# Cupin binder: HC and LC replacements at an acidic edge

Target (cupin from *Natronococcus*): MTEPEPRVRRRNEIEYEPVDAADGLEKGVLIDESDGAPNFAIRRFVLEAGAEVPEHTNAVEHEQYVLEGEYTVGIGDEEREVEAGDSLLIPAGTVHWYRNEGEEPGAFLCAVPNGDDEIELLE

Starting antibody Fv (HC is the VH, LC is the VL): VH: EVQLVESGGGVVQPGGSLRLSCAASGFTFSKYDMHWVRQAPGKGLEWVSVIISSGRFTYYADSVKGRFSISRDDSKNSLYLQMNSLRTEDTALYYCAKELIEKVGRTRRLTRAFDVWGQGTTVTVSS VL: QSVLTQPPSASGTPGQRVTISCSGSSSLSSSSYMNWYQQLPGTAPKLLIYSNNKRPSGVPDRFSGSKSGTSASLAISGLQSEDEADYYCAAPYTEYAVVFGGGTKLTVL

Modelled complex:
């Protein structure tokens, strides 16, 4: 049995990368399997003002917590305005999208189980 | 009373351009997503484009993408459709339509129902 | 091929109940909302039913809608001569788009 070492990753060690499938979305992996986390990863996403993440699904569920800003999330057949302090569940296979229609960045934490978390865009 | 009035239609040759306008009254224009829908002679309805209430996001049917540009001017309560590189299959009656809001708190149903329509403006593309 | 399929025509006599079907293709989400429009000859479409079964203000309660999975139905009870029109179903298709059915011409005999 693997015993992962304790880990603190400092804020300045997080590298943010654009998400190719979206416009104005950046992803920072905070802690994941490469750090020895056996069950799930925590990521931080930044939604720039005017950002858009098109309709997609994921093979695994996502739990999210809104850190900053206000933005719109489409989840299934509903559109929800979310703000800092809100929590979201995106079940596996649920169609969802994001739009930041405001003038300020948004940000959220996203917890995801280890495994296949591929984005499947809808045609 | 709530009204949408389209204008700017006409007859053009293929490859030409037209700019349609839609004047809105009787409601707070800036709160609503606004759409263009067209109907070719003797044919059914075809969705063309939407501009979101914030004005930041626009979307198009594949058949017009890259040729048509939707815009809004909330200070004038007006919606526009710039149509470039027109083709004979763009011949239609063009309607301006207002999307209905069905909202409880901060949750909105994605119904995309159009509760107010204009009478349309005719675009004819022929040689 | 079409995302929404309607019969091209329907008919009835005054006082009858008529239904108009709308079948969604496999590309339509089974939880998508269905809307219905009435288009009288020479006029703009008018919203008749939204969100599967809701009537806007001013639409008589003899018009009703239902949806099960991707299949929807518009029912008109107590058919009247002024109901002679084209009827379209419509649904959201992507995060922003709307698709319409091909329309059903209702004739009142």
């Amino acid at each position: 049995m693997t015993e992962p070492e304790p880990r603190v990753r400092r804020r300045n060690e997080i590298e943010y990368e654009p998400v190719d499938a979206a416009d104005g979305l950046e992803k920072g992996v905070l802690i994941d399997e490469s750090d020895g986390a056996p069950n799930f990863a925590i990521r931080r996403f930044v939604l720039e003002a005017g950002a858009e993440v098109p309709e997609h699904t994921n093979a695994v569920e996502h739990e999210q917590y809104v850190l900053e800003g206000e933005y719109t999330v489409g989840i299934g057949d509903e559109e929800r305005e979310v703000e800092a302090g809100d929590s979201l569940l995106i079940p596996a296979g649920t169609v969802h999208w994001y739009r930041n229609e405001g003038e300020e960045p948004g940000a959220f934490l996203c917890a995801v189980p280890n495994g296949d978390d591929e984005i499947e865009l809808l045609e | 009373e709530v009204q949408l009035v389209e204008s700017g239609g006409g007859v053009v040759q293929p490859g030409g351009s037209l700019r349609l306008s839609c004047a809105a009254s009787g409601f707070t224009f800036s709160k609503y997503d606004m759409h263009w829908v067209r109907q070719a002679p003797g044919k059914g309805l075809e969705w063309v484009s939407v501009i979101i209430s914030s004005g930041r996001f626009t979307y198009y049917a594949d058949s017009v993408k890259g040729r048509f540009s939707i815009s809004r001017d909330d200070s004038k309560n007006s919606l526009y459709l710039q149509m470039n590189s027109l083709r004979t299959e763009d011949t239609a009656l063009y309607y301006c339509a207002k999307e209905l809001i069905e909202k409880v708190g901060r949750t909105r149903r994605l119904t995309r129902a159009f509760d107010v329509w204009g009478q349309g403006t005719t675009v004819t593309v022929s040689s | 091929q079409s995302v929404l399929t309607q019969p091209p025509s329907a008919s009835g006599t005054p006082g009858q109940r008529v239904t108009i079907s709308c079948s969604g293709s496999s590309s339509l989400s089974s939880s998508s909302y269905m809307n219905w429009y009435q288009q009288l000859p020479g006029t703009a479409p008018k919203l008749l039913i939204y969100s599967n079964n809701k009537r806007p203000s001013g639409v008589p309660d003899r018009f009703s809608g239902s949806k099960s999975g991707t299949s929807a139905s518009l029912a008109i009870s107590g058919l009247q001569s002024e109901d002679e029109a084209d009827y379209y179903c419509a649904a959201p298709y992507t995060e922003y788009a709307v698709v319409f059915g091909g329309g059903t011409k209702l004739t009142v005999l």

Residues are numbered sequentially along each chain as shown, not by an antibody scheme. No binding was measured: both the complexes and the verdicts on them were computed.

## The site

The antibody sat on a strongly acidic patch of the target. Strand residues E78, E79, E81 and E83 formed one stretch of it, with E52, E55, D77, E101 and E103 nearby. R80 and R99 supplied some positive charge, and W97 an aromatic surface.

In the starting model, CDR-H3 ran along the target's D77–E83 stretch. HC R108 and HC L110 paired with it through their backbones, and HC K103, R106 and R108 formed salt bridges with its acids. CDR-H2 covered the area around E52, R99 and E101, with HC F57 making the broadest contact. The LC reached D77 through S31 and Y33, and E55 through E95.

Each design below was compared with the incumbent, the best design at that point. The starting antibody was the first incumbent.

## HC R108M

Binding-wise, the R108M variant was predicted to be severely impaired, so the starting antibody stayed the incumbent. Position 108 lies in CDR-H3, where the arginine paired with target E79 through its backbone, packed against it and formed a salt bridge with it. Methionine is similar in length but uncharged, so it could not replace the salt bridge. That loss probably mattered, although no reliable pose was predicted for the variant and its actual contacts are unknown.

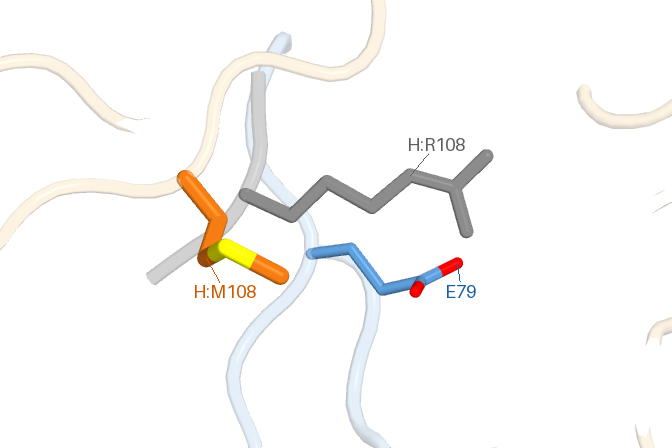
HC R108M beside target E79, laid onto the earlier design's pose, with the old side chain in gray, the new one in orange and the target in blue. Throughout, dashed lines are the polar contacts of just the one model drawn; only those that persist from model to model count as bonds in the text.

## HC L110F

In a word, L110F was predicted to be much worse, and the incumbent did not change. L110, further along CDR-H3, paired with target D77 through its backbone and packed on D77, E78 and E79. Phenylalanine is also hydrophobic, but it is bulkier and aromatic. The extra size may have been hard to fit here. The variant's own pose was too uncertain to show what happened.

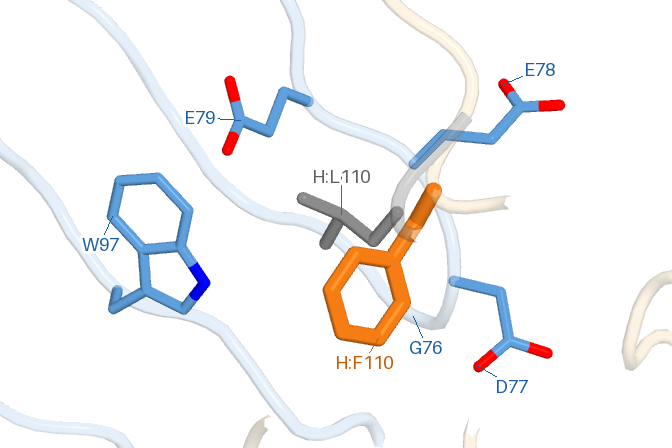
HC L110F with target residues G76, D77, E78, E79 and W97.

## HC T107L + LC S32G

The effect of T107L + S32G on binding was predicted to be strongly detrimental, and the design was dropped. HC T107 in CDR-H3 packed on target E78 and R80, while LC S32 in CDR-L1 made only marginal contact with D77. Leucine gave up the threonine's polar group in a charged setting, which may have hurt. Because the two replacements were made together and no trustworthy pose came out, neither can be singled out.

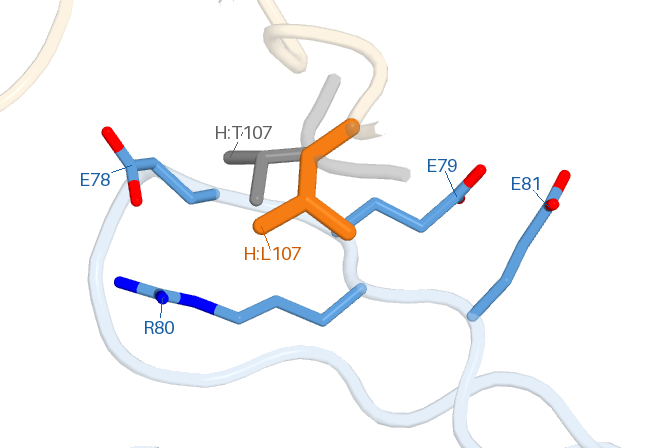
HC T107L with target residues E78, E79, R80 and E81, laid onto the earlier design's pose.

## HC I52D

Record for I52D. Predicted outcome: a large loss of affinity, leaving the starting antibody as the incumbent. I52 sits in CDR-H2, where its hydrophobic side chain packed against target R99. An aspartate might have been expected to pair with that arginine, but it also brought negative charge to a surface rich in glutamates, and this may have outweighed any gain. The model settled on no dependable arrangement, so whether D52 ever met R99 is unknown.

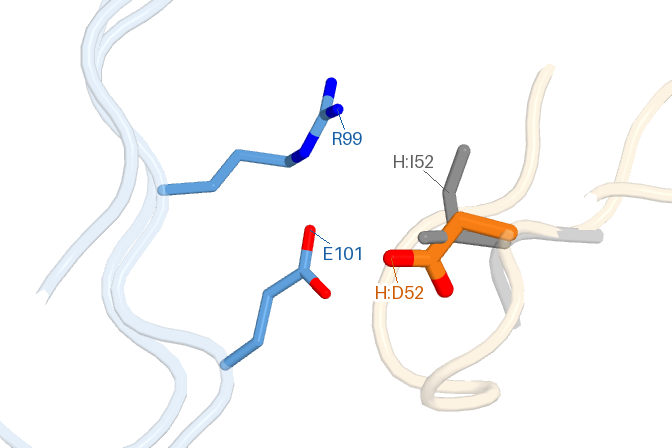
HC I52D with target residues R99 and E101, laid onto the earlier design's pose.

## HC R106K

Consequence of R106K: predicted stronger binding. The design became the new incumbent. In CDR-H3, R106 had paired with target E81 through its backbone, used its side chain to hydrogen-bond to the backbone of E81, packed on that residue, and formed salt bridges with E83 and D86. K106 kept the backbone pairing and the E83 salt bridge but lost the rest. Lysine preserved the positive charge that suits this acidic strand, but the shorter contact list does not explain why it came out ahead.

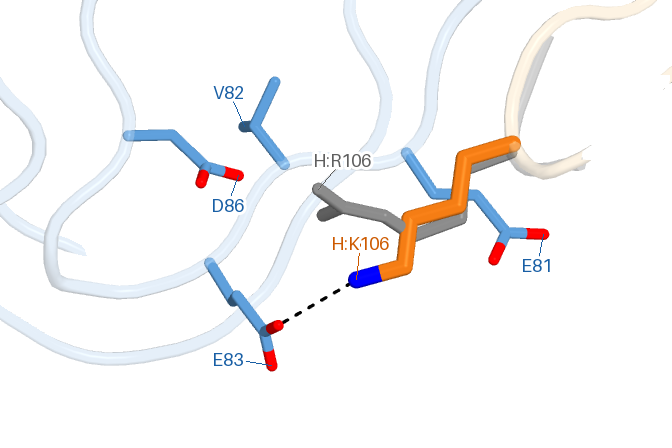
HC R106K with target residues E81, V82, E83 and D86.

## HC R56L

Binding-wise, the R56L variant was predicted to be improved, and it was carried forward as the incumbent. R56, in CDR-H2, had packed on target E101 and hydrogen-bonded to the backbone of G102. L56 kept only the packing. Changes appeared elsewhere too: LC Y96 now packed on E55, and LC E95 no longer sat close to the like-charged E52 and E55. Relief of that repulsion may have contributed more than the leucine itself.

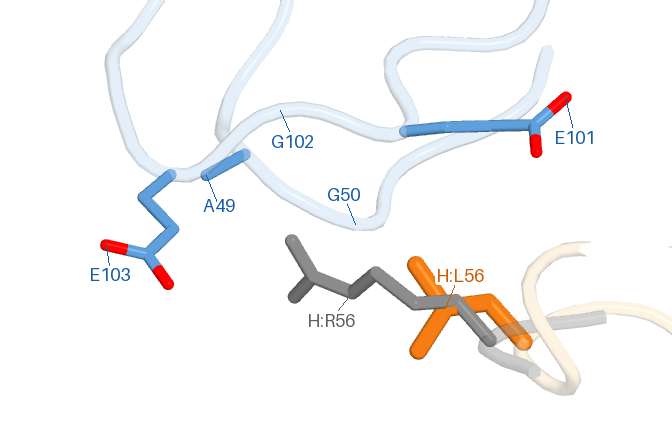
HC R56L with target residues A49, G50, E101, G102 and E103.

## LC Y96L

In a word, Y96L was predicted to be worse, so the R56L design remained the incumbent. Y96, in CDR-L3, packed on both target E55 and W97. L96 still reached W97 but no longer E55. The likely cause is the loss of the larger aromatic side chain, which had covered both residues.

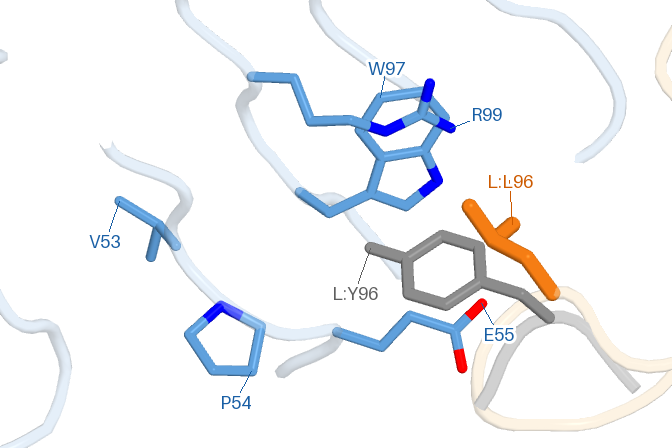
LC Y96L with target residues V53, P54, E55, W97 and R99.

## HC R108D

The effect of R108D on binding was predicted to be strongly detrimental, and the incumbent was kept. The arginine was still packing on target E79 and forming a salt bridge with it, alongside the backbone pairing. Aspartate reversed the charge, probably turning an attraction into a repulsion. As with R108M, no pose was sound enough to confirm the new contacts.

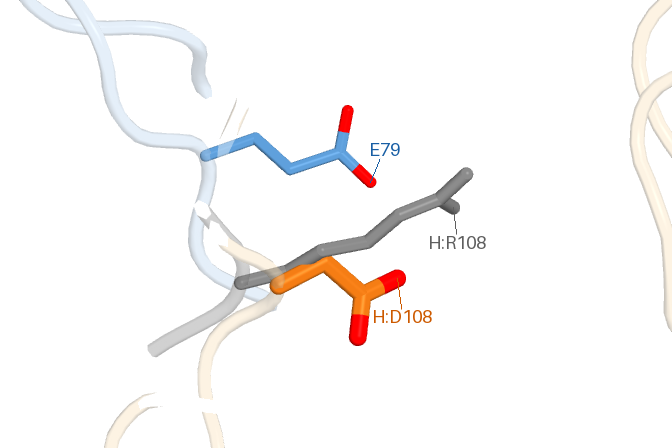
HC R108D with target residue E79, laid onto the earlier design's pose.

## HC R108K + LC S29D + LC S32R

Record for R108K + S29D + S32R. Predicted outcome: a large loss of affinity, with no change of incumbent. HC K108 kept the backbone pairing and the packing on target E79, but not the salt bridge, despite its positive charge. In CDR-L1, LC R32 gained a salt bridge with E55, while LC D29 did little more than graze V95. Contacts from HC I52 to R99, HC S54 to E101 and LC S31 to D77 all disappeared. The lost E79 salt bridge may be part of the reason, but three replacements were made at once and their effects cannot be separated.

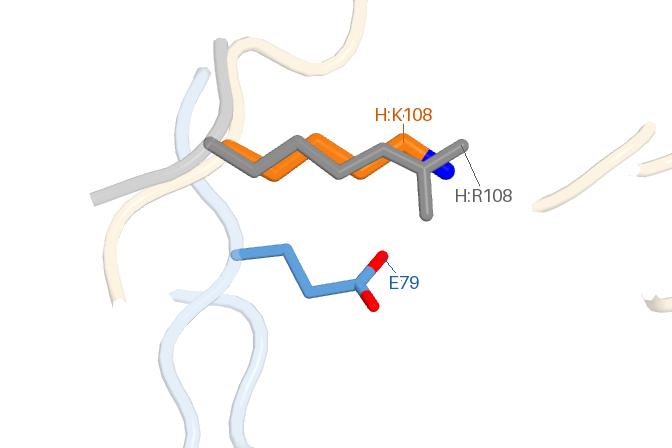
HC R108K with target residue E79.

## LC Y33N + LC Y96N

Consequence of Y33N + Y96N: predicted weaker binding, so the incumbent held. LC Y33 in CDR-L1 had packed on target D77, and N33 made only slight contact there. In CDR-L3, N96 exchanged the tyrosine's packing on E55 and W97 for a hydrogen bond to R99. HC R109 gained a salt bridge with D77, but this evidently did not compensate. The loss of two aromatic side chains is a plausible cause, though the pair does not show which mattered more.

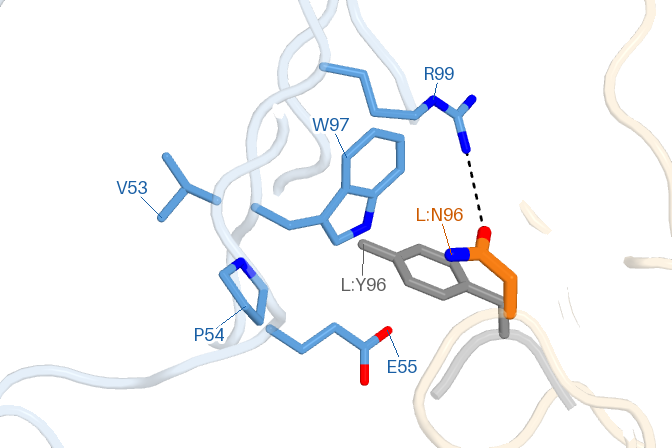
LC Y96N with target residues V53, P54, E55, W97 and R99.

## HC T107H + LC S31G

Binding-wise, the T107H + S31G variant was predicted to be severely impaired, and it was not kept. HC T107 packed on target E78 and R80, and LC S31 in CDR-L1 hydrogen-bonded to D77. Glycine has no side chain with which to make that bond, and histidine is much larger than threonine. Either change could have done the damage. The predicted complex was too unsure to tell them apart.

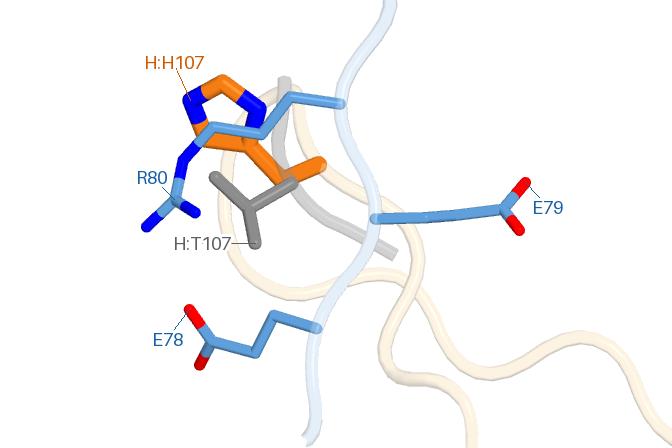
HC T107H with target residues E78, E79 and R80, laid onto the earlier design's pose.

## LC T94S + LC E95H

In a word, T94S + E95H was predicted to be better, and it became the incumbent. Both positions are in CDR-L3. E95 had hydrogen-bonded to target E55 through its backbone and packed on E123. H95 kept that backbone bond, added a side-chain hydrogen bond to E55, and packed on E55 and W97. S94 gave up the threonine's packing on L122, and LC Y96 lost its contacts with E55 and W97. Removing a negative charge beside E55 probably helped, although the two replacements were not tested apart.

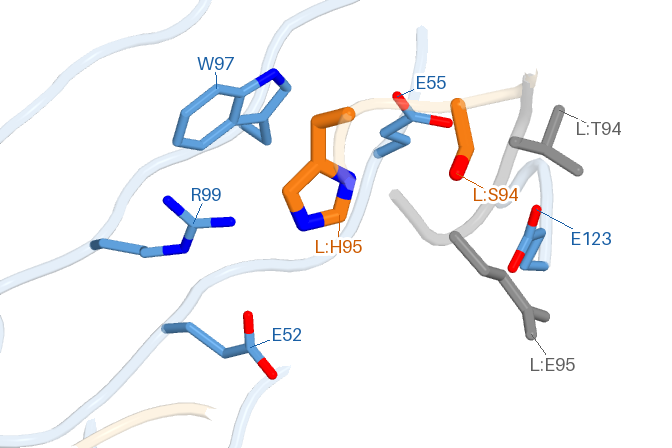
LC T94S + E95H with target residues E52, E55, W97, R99 and E123, the old binder laid onto the new pose.

## HC L56R + HC I101N + LC Y93I

The effect of L56R + I101N + Y93I on binding was predicted to be favorable, and this design took over as the incumbent. HC R56, the original residue restored, packed on target E101 as L56 had and added a salt bridge with E103. HC N101 in CDR-H3 and LC I93 in CDR-L3 made no lasting contact with the target. HC K103 and K106 also gained contacts with E81. The new charge pairing is a reasonable explanation, but the trio cannot prove it, especially as R56L had also been favored in an earlier LC background.

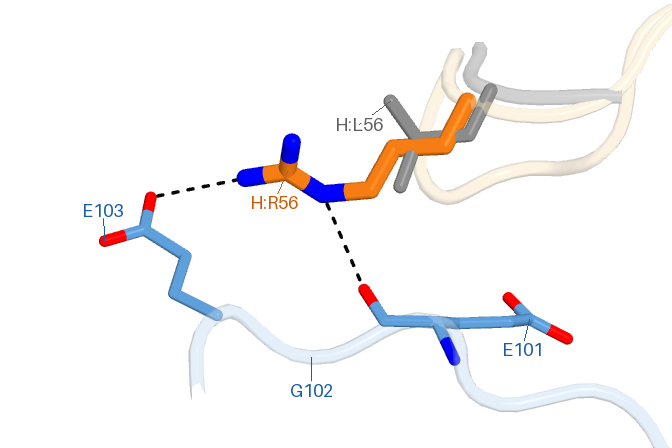
HC L56R with target residues E101, G102 and E103.

## HC L110F in the new background

Record for L110F, tried again. Predicted outcome: loss of affinity, and the incumbent stayed. This time the pose was clear. F110 kept the backbone pairing with target D77 and the packing on D77, E78, E79 and W97, just as L110 had. The contacts therefore do not explain the drop. A poorer fit for the bulkier ring remains a possibility.

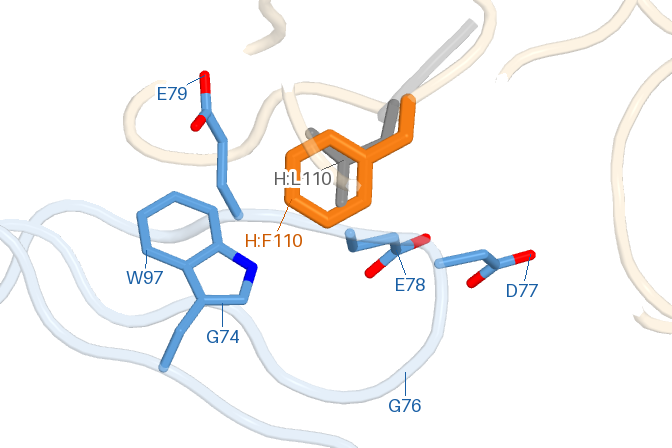
HC L110F with target residues G74, G76, D77, E78, E79 and W97.

## HC R108N

Consequence of R108N: predicted to be much weaker binding, so the incumbent was retained. N108 kept the backbone pairing with target E79 but lost both the packing and the salt bridge. HC K103 switched its salt bridge from E81 to E79, and HC K106 no longer packed on E81. Asparagine is short and uncharged, which probably left E79 poorly answered.

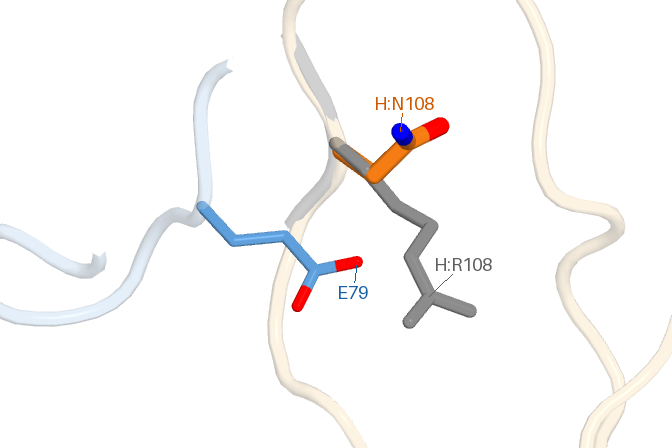
HC R108N with target residue E79.

## The final design

The best design overall was the one that came out of L56R + I101N + Y93I, predicted to bind far better than the starting antibody. It differed from the start by HC R106K and I101N and by LC Y93I, T94S and E95H.

Final design: VH: EVQLVESGGGVVQPGGSLRLSCAASGFTFSKYDMHWVRQAPGKGLEWVSVIISSGRFTYYADSVKGRFSISRDDSKNSLYLQMNSLRTEDTALYYCAKELNEKVGKTRRLTRAFDVWGQGTTVTVSS VL: QSVLTQPPSASGTPGQRVTISCSGSSSLSSSSYMNWYQQLPGTAPKLLIYSNNKRPSGVPDRFSGSKSGTSASLAISGLQSEDEADYYCAAPISHYAVVFGGGTKLTVL

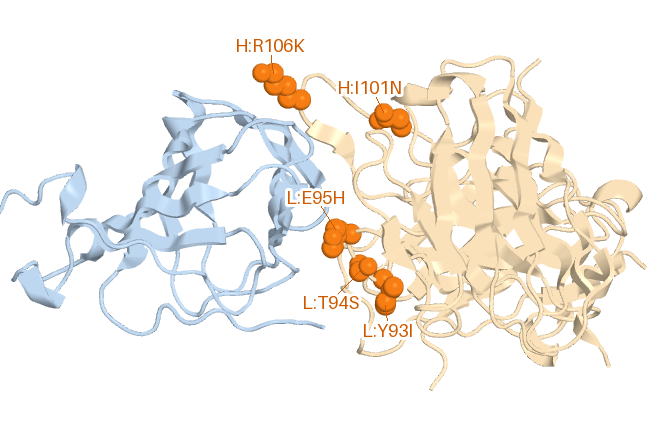
The whole final complex, with the target in pale blue, the binder in pale orange and the side chains that differ from the start as orange spheres.

## What this target wants from a binder

The predictions favor a positively charged CDR-H3 laid along the acidic D77–E83 stretch. HC 108 was the clearest case: arginine was preferred over methionine, aspartate and asparagine, and over lysine in a combined design. Backbone pairing with E79 was not enough without the arginine's salt bridge. At HC 106, lysine was favored over arginine, for reasons the contacts leave open.

HC 110 favored leucine over phenylalanine in both backgrounds. HC 107 appeared to favor threonine, but leucine and histidine were each tried only alongside an LC replacement. At HC 52, a hydrophobic side chain against R99 was favored over an acid. HC 56 remains unsettled, since leucine and arginine were each favored in a different background, the arginine as part of a trio. HC F57 and Y59 made steady contacts around E52 but were never varied.

On the LC, histidine at 95 looked better suited to E55 than glutamate, though T94S came with it. Tyrosine at 96 was favored over leucine, and over asparagine in a pair, but both tests came before H95 took over its contacts with E55 and W97. Y33 packed on D77, and its replacement was tested only in that same pair.

The main thing to avoid is placing acids against this glutamate-rich surface. Replacing the arginine that meets E79, or adding bulk at HC 110, was also disfavored.